# Mutations in an antibody Fv against a phenylalanine–tRNA ligase domain

The target is the B5 domain of the phenylalanine–tRNA ligase beta subunit from Corynebacterium efficiens.

Target sequence: PTMPSITMPVSRPSELAGVEYSPETVVARLEEVGCTVSVNGDVLTVVPPTWRSDLTMAADLVEEVLRLEGLEAIPT

Starting Fv, numbered sequentially along each chain: VH: QVKLVQSGAEVKKPGASVKVSCKASGYTFTKGFLAWVRQAPGQGLEWIGEIRPRRGSTNYAQKFQGRATMTADTSTSTVYMELSSLRSEDTAVYYCARQVLFDNAMAVWGQGTTVTVSS VL: DIQMTQSPSSLSASVGDRVTITCQASQDINGFLNWYQQKPGKAPKLLIYYASKLESGVPSRFSGSGSGTDYTFTISSLQPEDIATYYCQQDYKYPYTFGGGTKVEIK

The two are predicted to dock like this:
């Protein structure tokens, strides 16, 4: 089966979460999920693993980064 | 088939509030984002903001901060957008729209809801 | 906010002509640029996303290109059904702003 290629800014998880994540953190977490990640400047191209057909858009990838970071933002 | 069906036209007086609904079907409601865009008569498109129904998180254009409130009801697969302190300049067609697959921007649009603000 | 400057604001062309519309962002948007077509009384229709990717079901006479701050939308051979207003939109950073639109008419 053919998995979609998802393109998003490296900053998209930070923008959506309101928390700063480094590009390295974002890439590392997506690779932990099993994604293949290509980086070109500020742009990520992400291919999810074949067992994750639920990952079809950037918002899905952001949710994975948030889940693995374990950070529900705790207000300070 | 992904569909967005919006509530009917509204006529309001200045100072009032309006709440427009957008009922989604044909996909997992909590997946992705749903955006609101408006268009005043004879004018271009203006992005208002978006909501992620899964967490209820929102982002608004600065112009609408404090006046726009977006909420989601997962039990009815419906997103609401409320705009308060209405002015005649808020007269417009209000659209909801969302991505469906492949981050393909706002691929599916509701039919639009006309809001008229007049004294 | 990222400003999107679209030109021209209107144009007239003959059936079969090549039509070009441009969109300039106030800062680098890294290819996160979409094109929509809107006919009177209808919701906008997505034609192109991520600068150059054609939405499913959209005729191949429509294309997009560009990078950085400068983007171009092209209709290779204008058809009568292409009479519409066309909008660009950046979705690189909130708020996801639109260009002012280009009204396309047939001579």
């Amino acid at each position: 089966p053919t998995m979609p290629s998802i393109t998003m800014p490296v900053s998209r998880p930070s923008e959506l979460a309101g928390v700063e994540y480094s590009p390295e953190t974002v890439v590392a977490r997506l690779e932990e999920v099993g994604c293949t990640v290509s980086v070109n400047g500020d742009v990520l191209t992400v291919v999810p693993p074949t067992w994750r057909s639920d990952l079809t858009m950037a918002a899905d990838l952001v949710e994975e980064v948030l889940r693995l970071e374990g950070l529900e933002a705790i207000p300070t | 088939q992904v569909k967005l069906v919006q509530s009917g036209a509204e006529v309001k007086k200045p100072g009032a509030s309006v709440k427009v609904s957008c009922k989604a079907s044909g996909y997992t409601f909590t997946k992705g984002f749903l955006a609101w865009v408006r268009q005043a008569p004879g004018q271009g498109l203006e992005w208002i903001g978006e909501i992620r129904p899964r967490r209820g998180s929102t982002n608004y254009a600065q112009k609408f901060q404090g006046r726009a409130t977006m909420t989601a009801d997962t039990s009815t697969s419906t997103v609401y957008m409320e705009l308060s302190s209405l002015r005649s300049e808020d007269t417009a067609v209000y659209y909801c729209a969302r991505q469906v697959l492949f981050d393909n921007a706002m691929a599916v649009w509701g039919q639009g809801t006309t809001v008229t603000v007049s004294s | 906010d990222i400003q999107m400057t679209q030109s021209p604001s209107s144009l007239s062309a003959s059936v079969g002509d090549r039509v070009t519309i441009t969109c300039q962002a106030s800062q680098d948007i890294n290819g996160f640029l979409n094109w929509y077509q809107q006919k009177p009384g209808k919701a906008p229709k997505l034609l192109i996303y991520y600068a150059s990717k054609l939405e499913s079901g959209v005729p191949s006479r429509f294309s997009g290109s560009g990078s950085g701050t400068d983007y171009t939308f092209t209709i290779s051979s204008l058809q009568p059904e292409d009479i519409a207003t066309y909008y660009c939109q950046q979705d690189y950073k909130y708020p996801y702003t639109f260009g002012g639109g280009t009204k396309v008419e047939i001579k």

All structures and binding effects here are computed rather than measured, and they may be mistaken.

1. Suppose light-chain Y94->D is introduced into the starting design, the first parent sequence. What happens to binding? Prediction: Binding decreases. The tyrosine, in CDR-L3, lies against target E15 and L16, and its backbone hydrogen-bonds to E15. Aspartate keeps that bond but loses L16 and puts a negative charge beside E15. Repulsion is a likely cause, and a new contact between light-chain Y96 and target R12 does not compensate. The parent sequence stays.

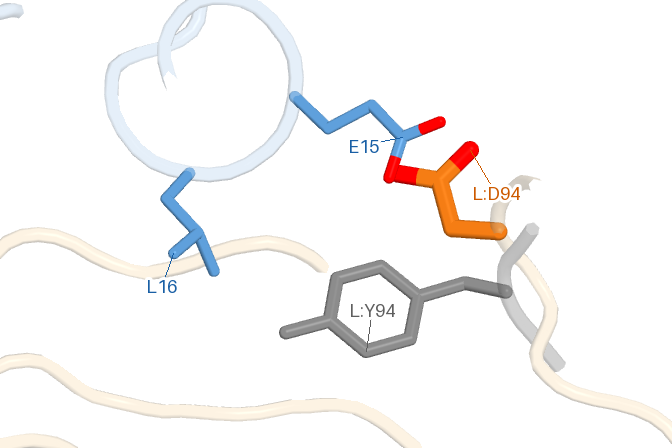
Light-chain Y94->D beside target E15 and L16, with the old side chain gray, the new one orange and target residues blue. In every panel, a dashed line is a polar contact in that particular model; only those that persist from model to model count as bonds in the text.

2. How does light-chain F32->P alter the interaction with the target? Prediction: The interaction is greatly diminished. This CDR-L1 phenylalanine rests on a largely nonpolar patch of target strand residues T7, M8, P9 and V43. With proline, no reliable binding pose emerges. Proline probably cannot cover the patch and may also distort the loop. The candidate is dropped.

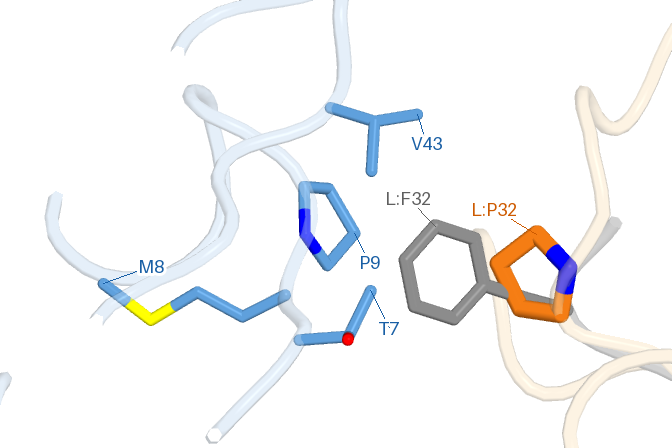
Light-chain F32->P laid onto the parent's pose, with target T7, M8, P9 and V43.

3. In the model, does heavy-chain F102->N tighten or loosen the complex? Prediction: It tightens the complex. In CDR-H3, the phenylalanine touches target P4 and forms a backbone-to-backbone hydrogen bond with target T56. Asparagine gives up P4 and keeps the bond. The ring seems dispensable, though the contacts do not explain the gain. This candidate becomes the parent sequence.

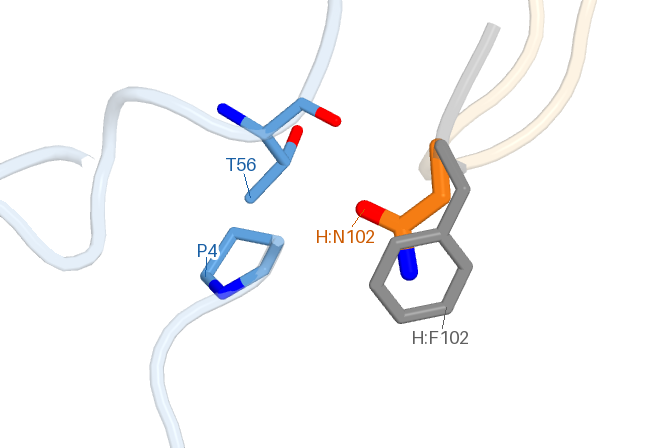
Heavy-chain F102->N with target P4 and T56.

4. Is light-chain K53->R expected to increase affinity? Prediction: No; little change is expected. Lysine and arginine both only graze target T7 from CDR-L2, so exchanging one positive side chain for another apparently matters little here. The parent sequence keeps lysine.

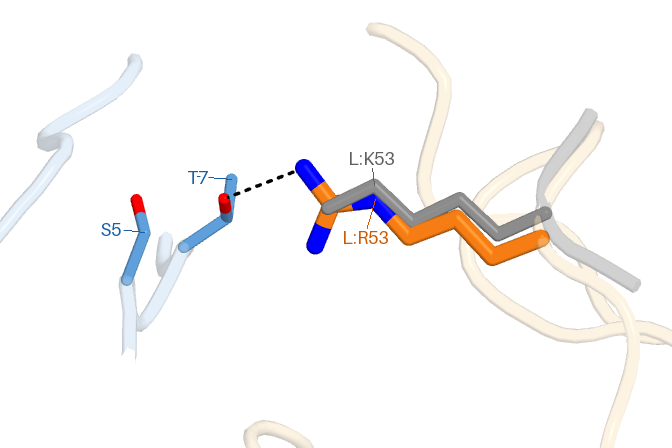
Light-chain K53->R near target S5 and T7.

5. How does heavy-chain L101->F look for binding? Prediction: Unremarkable, with binding about the same. Either side chain rests against target T56 from CDR-H3. A hydrogen bond appears between heavy-chain N104 and target R12, but neither it nor the larger ring brings a clear benefit. Leucine stays.

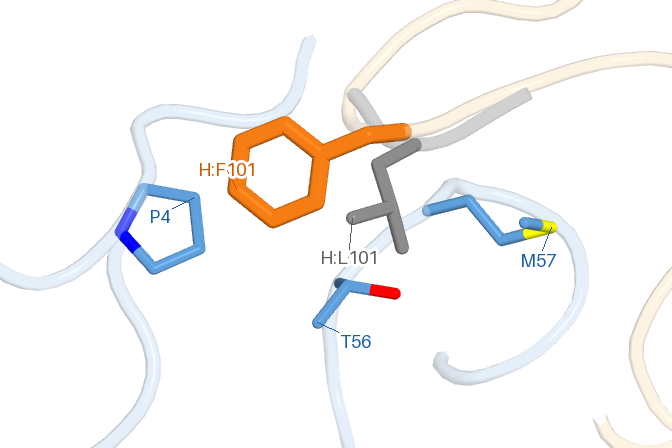
Heavy-chain L101->F with target P4, T56 and M57.

6. What is the net effect of heavy-chain G32->A? Prediction: A net loss in binding. The CDR-H1 glycine brushes target M57 and A59, whereas alanine presses against M57. The added methyl may crowd this spot, or the loop may need glycine's backbone freedom. Glycine is retained.

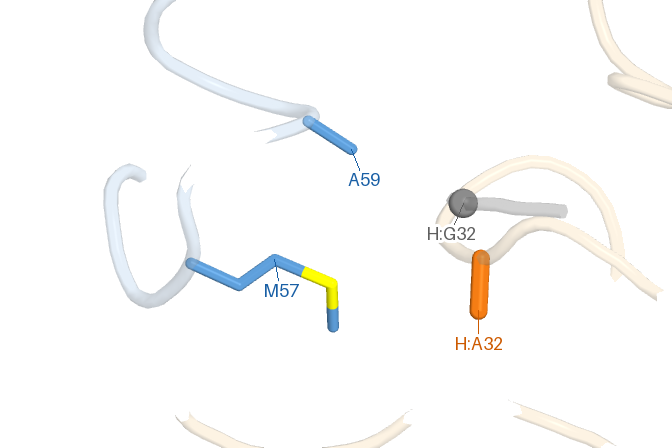
Heavy-chain G32->A beside target M57 and A59.

7. Suppose light-chain F32->K is introduced. What happens to binding? Prediction: Binding decreases sharply. The ring that covers target T7, M8, P9 and V43 is gone, and the model cannot place the antibody with confidence. A flexible, charged side chain is presumably a poor substitute for a flat nonpolar face. The parent sequence stands.

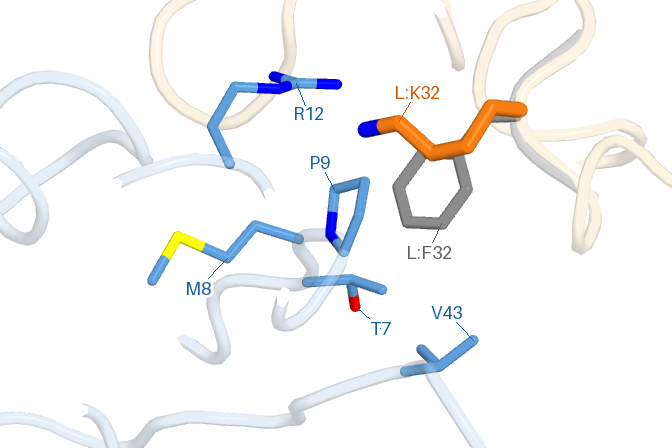
Light-chain F32->K laid onto the parent's pose, with target T7, M8, P9, R12 and V43.

8. How does heavy-chain K31->L alter the interaction? Prediction: The interaction is severely diminished. This CDR-H1 lysine forms a salt bridge with target D60, hydrogen-bonds to target T56 and the backbone of D54, and lies along M57. The leucine candidate has no dependable pose and is discarded. Leucine can supply neither the charge nor the side-chain hydrogen bonds, which suggests that the amino group anchors this region.

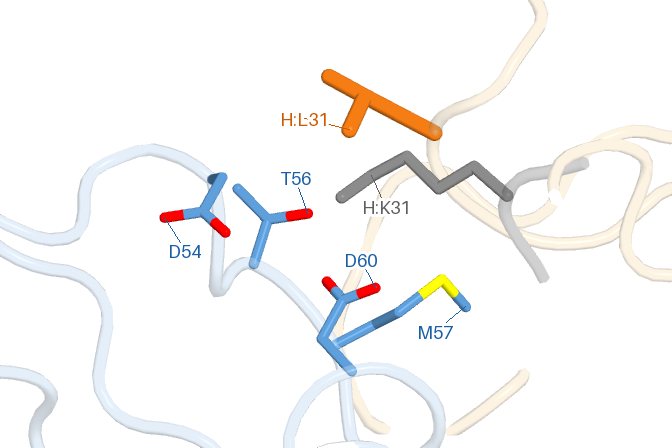
Heavy-chain K31->L with target D54, T56, M57 and D60.

9. Does light-chain F32->V tighten or loosen the modelled complex? Prediction: It loosens the complex considerably. Valine loses target T7 and M8 and scarcely reaches P9 and V43. New contacts elsewhere, including hydrogen bonds from light-chain N30 to target D42 and the N40 backbone, do not rescue it. Being nonpolar is apparently insufficient without the ring's breadth. Phenylalanine stays.

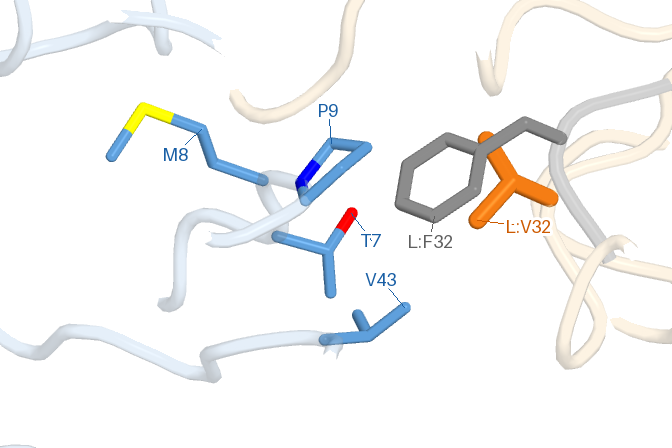
Light-chain F32->V with target T7, M8, P9 and V43.

10. Is heavy-chain L101->F + heavy-chain N102->D + light-chain Y94->R expected to increase affinity? Prediction: No; a large decrease is expected. Light-chain R94 gains a salt bridge with target E15, but CDR-H3 loses its hold on target T56. Heavy-chain F101 now only skims target M57 and A58, while heavy-chain D102 hydrogen-bonds to the target T7 backbone instead. That shift may outweigh the salt bridge. L101->F is neutral alone, but the other mutations are not separated, so none can be singled out. All are dropped.

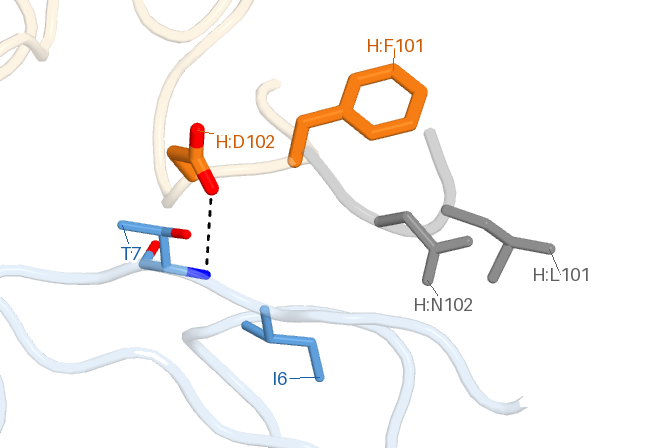
Heavy-chain N102->D + L101->F near target I6 and T7, with the parent laid onto the new pose.

11. How does heavy-chain R52->Y look for binding? Prediction: Promising, as binding improves. In the current parent, this CDR-H2 arginine rests on target L16. Tyrosine keeps that contact and also lies against target E63 and hydrogen-bonds to it. Heavy-chain R55 gains target L66, while light-chain Y94 loses L16. An uncharged side chain may suit the nonpolar L16 surface better. This is the new parent sequence.

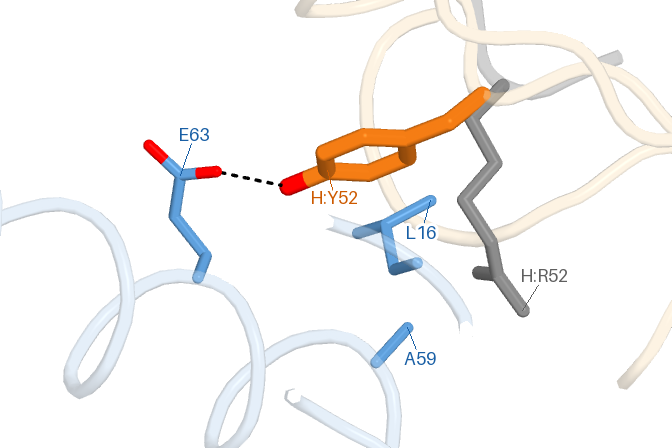
Heavy-chain R52->Y with target L16, A59 and E63.

12. What is the net effect of heavy-chain Y52->A + heavy-chain S57->L + light-chain K53->R? Prediction: A net gain in binding. Heavy-chain A52 keeps target L16 but gives up E63, so the tyrosine's hydrogen bond is not essential in this setting. Heavy-chain L57 packs against target L16 and I74, where serine only grazed L16, and light-chain R53 now hydrogen-bonds to target T7. Heavy-chain F33 also reaches target V62, and heavy-chain N59 bonds to the L16 backbone. Better nonpolar packing around L16 is a plausible reason, though no single mutation can take the credit. All three enter the parent sequence.

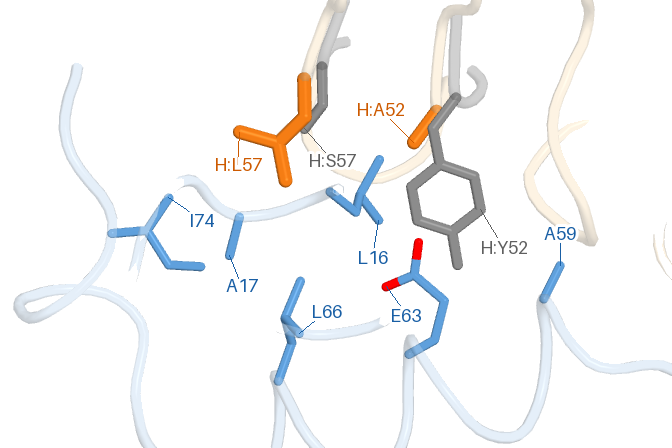
Heavy-chain Y52->A + S57->L with target L16, A17, A59, E63, L66 and I74.

13. Suppose light-chain R53->L is introduced. What happens to binding? Prediction: Binding stays about the same. Leucine loses the hydrogen bond to target T7 and makes no lasting contact of its own. That bond therefore seems to add little, which points to the heavy-chain pair as the likelier source of the previous gain. Arginine is kept.

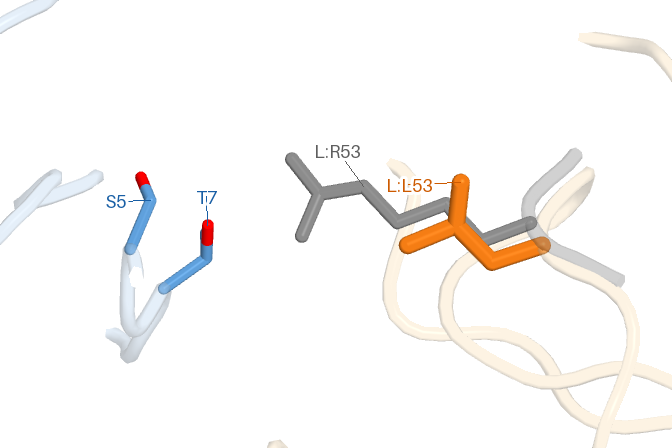
Light-chain R53->L near target S5 and T7.

14. How does heavy-chain F33->I alter the interaction? Prediction: It leaves the interaction essentially unaltered. The CDR-H1 ring touches target helix residues L16, A59, V62 and E63, while isoleucine touches only L16 and A59. Covering that nonpolar pair may be enough. The parent sequence is unchanged.

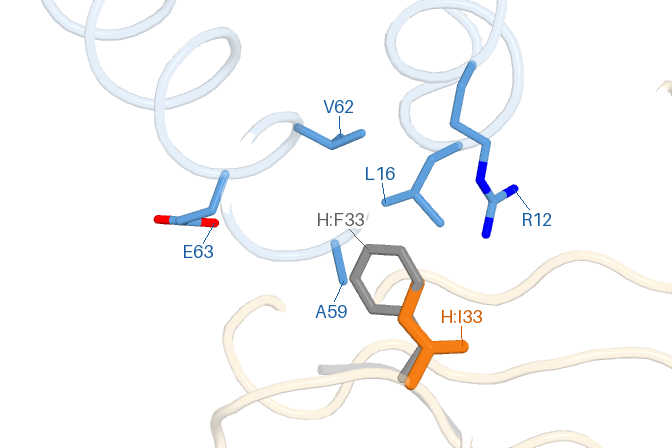
Heavy-chain F33->I with target R12, L16, A59, V62 and E63.

15. Does heavy-chain L101->I tighten or loosen the modelled complex? Prediction: Neither, to any clear degree. Leucine sits against target T56, whereas isoleucine makes only glancing contact with T56 and M57. Together with the phenylalanine result, this suggests a position tolerant of different nonpolar shapes. Leucine remains.

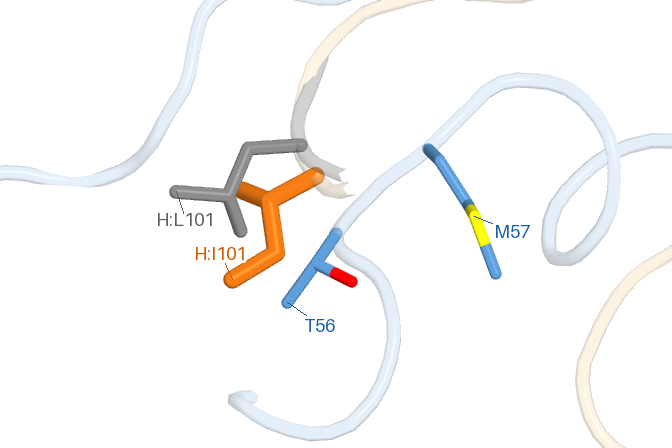
Heavy-chain L101->I with target T56 and M57.

16. Is heavy-chain L101->Q + light-chain F32->L + light-chain Y94->M expected to increase affinity? Prediction: No; a steep decrease is expected. Heavy-chain Q101 leaves target T56 and just brushes M57 and A58. Light-chain L32 holds target P9 and V43 but loses T7 and M8, while light-chain M94 preserves the contacts with target E15. Heavy-chain D103 gains a salt bridge to target R12, but hydrogen bonds elsewhere disappear, including that from heavy-chain K31 to target T56. Losing the light-chain F32 ring fits the earlier failures there, although this combination cannot isolate it. The candidate is rejected.

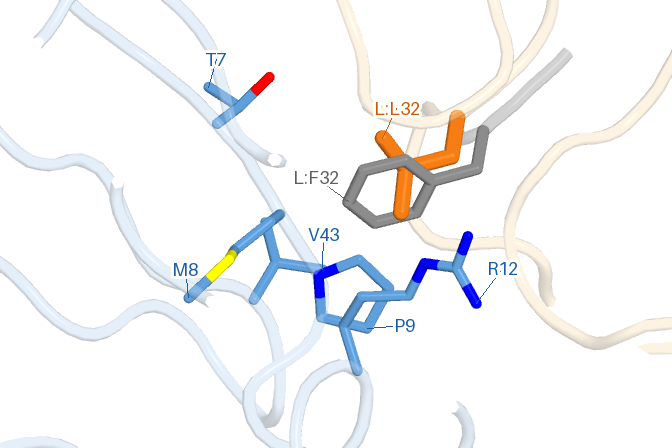
Light-chain F32->L with target T7, M8, P9, R12 and V43.

The best design is candidate 12, which differs from the start by heavy-chain R52->A + S57->L + F102->N and light-chain K53->R. It has a confidently modelled interface and is predicted to bind far better than the starting Fv.

Final sequence: VH: QVKLVQSGAEVKKPGASVKVSCKASGYTFTKGFLAWVRQAPGQGLEWIGEIAPRRGLTNYAQKFQGRATMTADTSTSTVYMELSSLRSEDTAVYYCARQVLNDNAMAVWGQGTTVTVSS VL: DIQMTQSPSSLSASVGDRVTITCQASQDINGFLNWYQQKPGKAPKLLIYYASRLESGVPSRFSGSGSGTDYTFTISSLQPEDIATYYCQQDYKYPYTFGGGTKVEIK

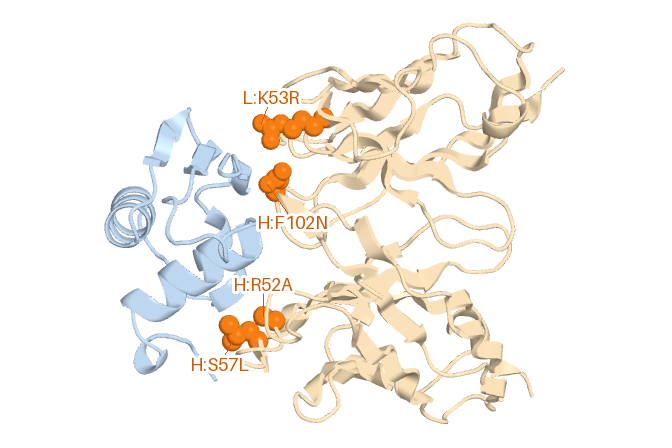
The whole final complex, with the target pale blue, the binder pale orange and side chains that differ from the start as orange spheres.

The predictions favor two anchors against this target: a broad aromatic ring at light-chain 32, covering target T7, M8, P9 and V43, and a lysine at heavy-chain 31, reaching target D54, T56 and D60. Around target L16 they favor nonpolar packing, with heavy-chain A52 and L57 together and either phenylalanine or isoleucine at heavy-chain 33. They also favor glycine at heavy-chain 32, and asparagine over phenylalanine at heavy-chain 102, with its backbone bond to target T56 intact. Heavy-chain R55 pairs with target E63 in the final model, but its importance is untested.

Heavy-chain 101 accepts several nonpolar side chains, and light-chain 53 appears to matter little. The changes to avoid, according to the predictions, are a smaller or charged residue at light-chain 32, loss of the charge at heavy-chain 31, an acidic residue at light-chain 94 beside target E15, and combinations that pull CDR-H3 away from target T56.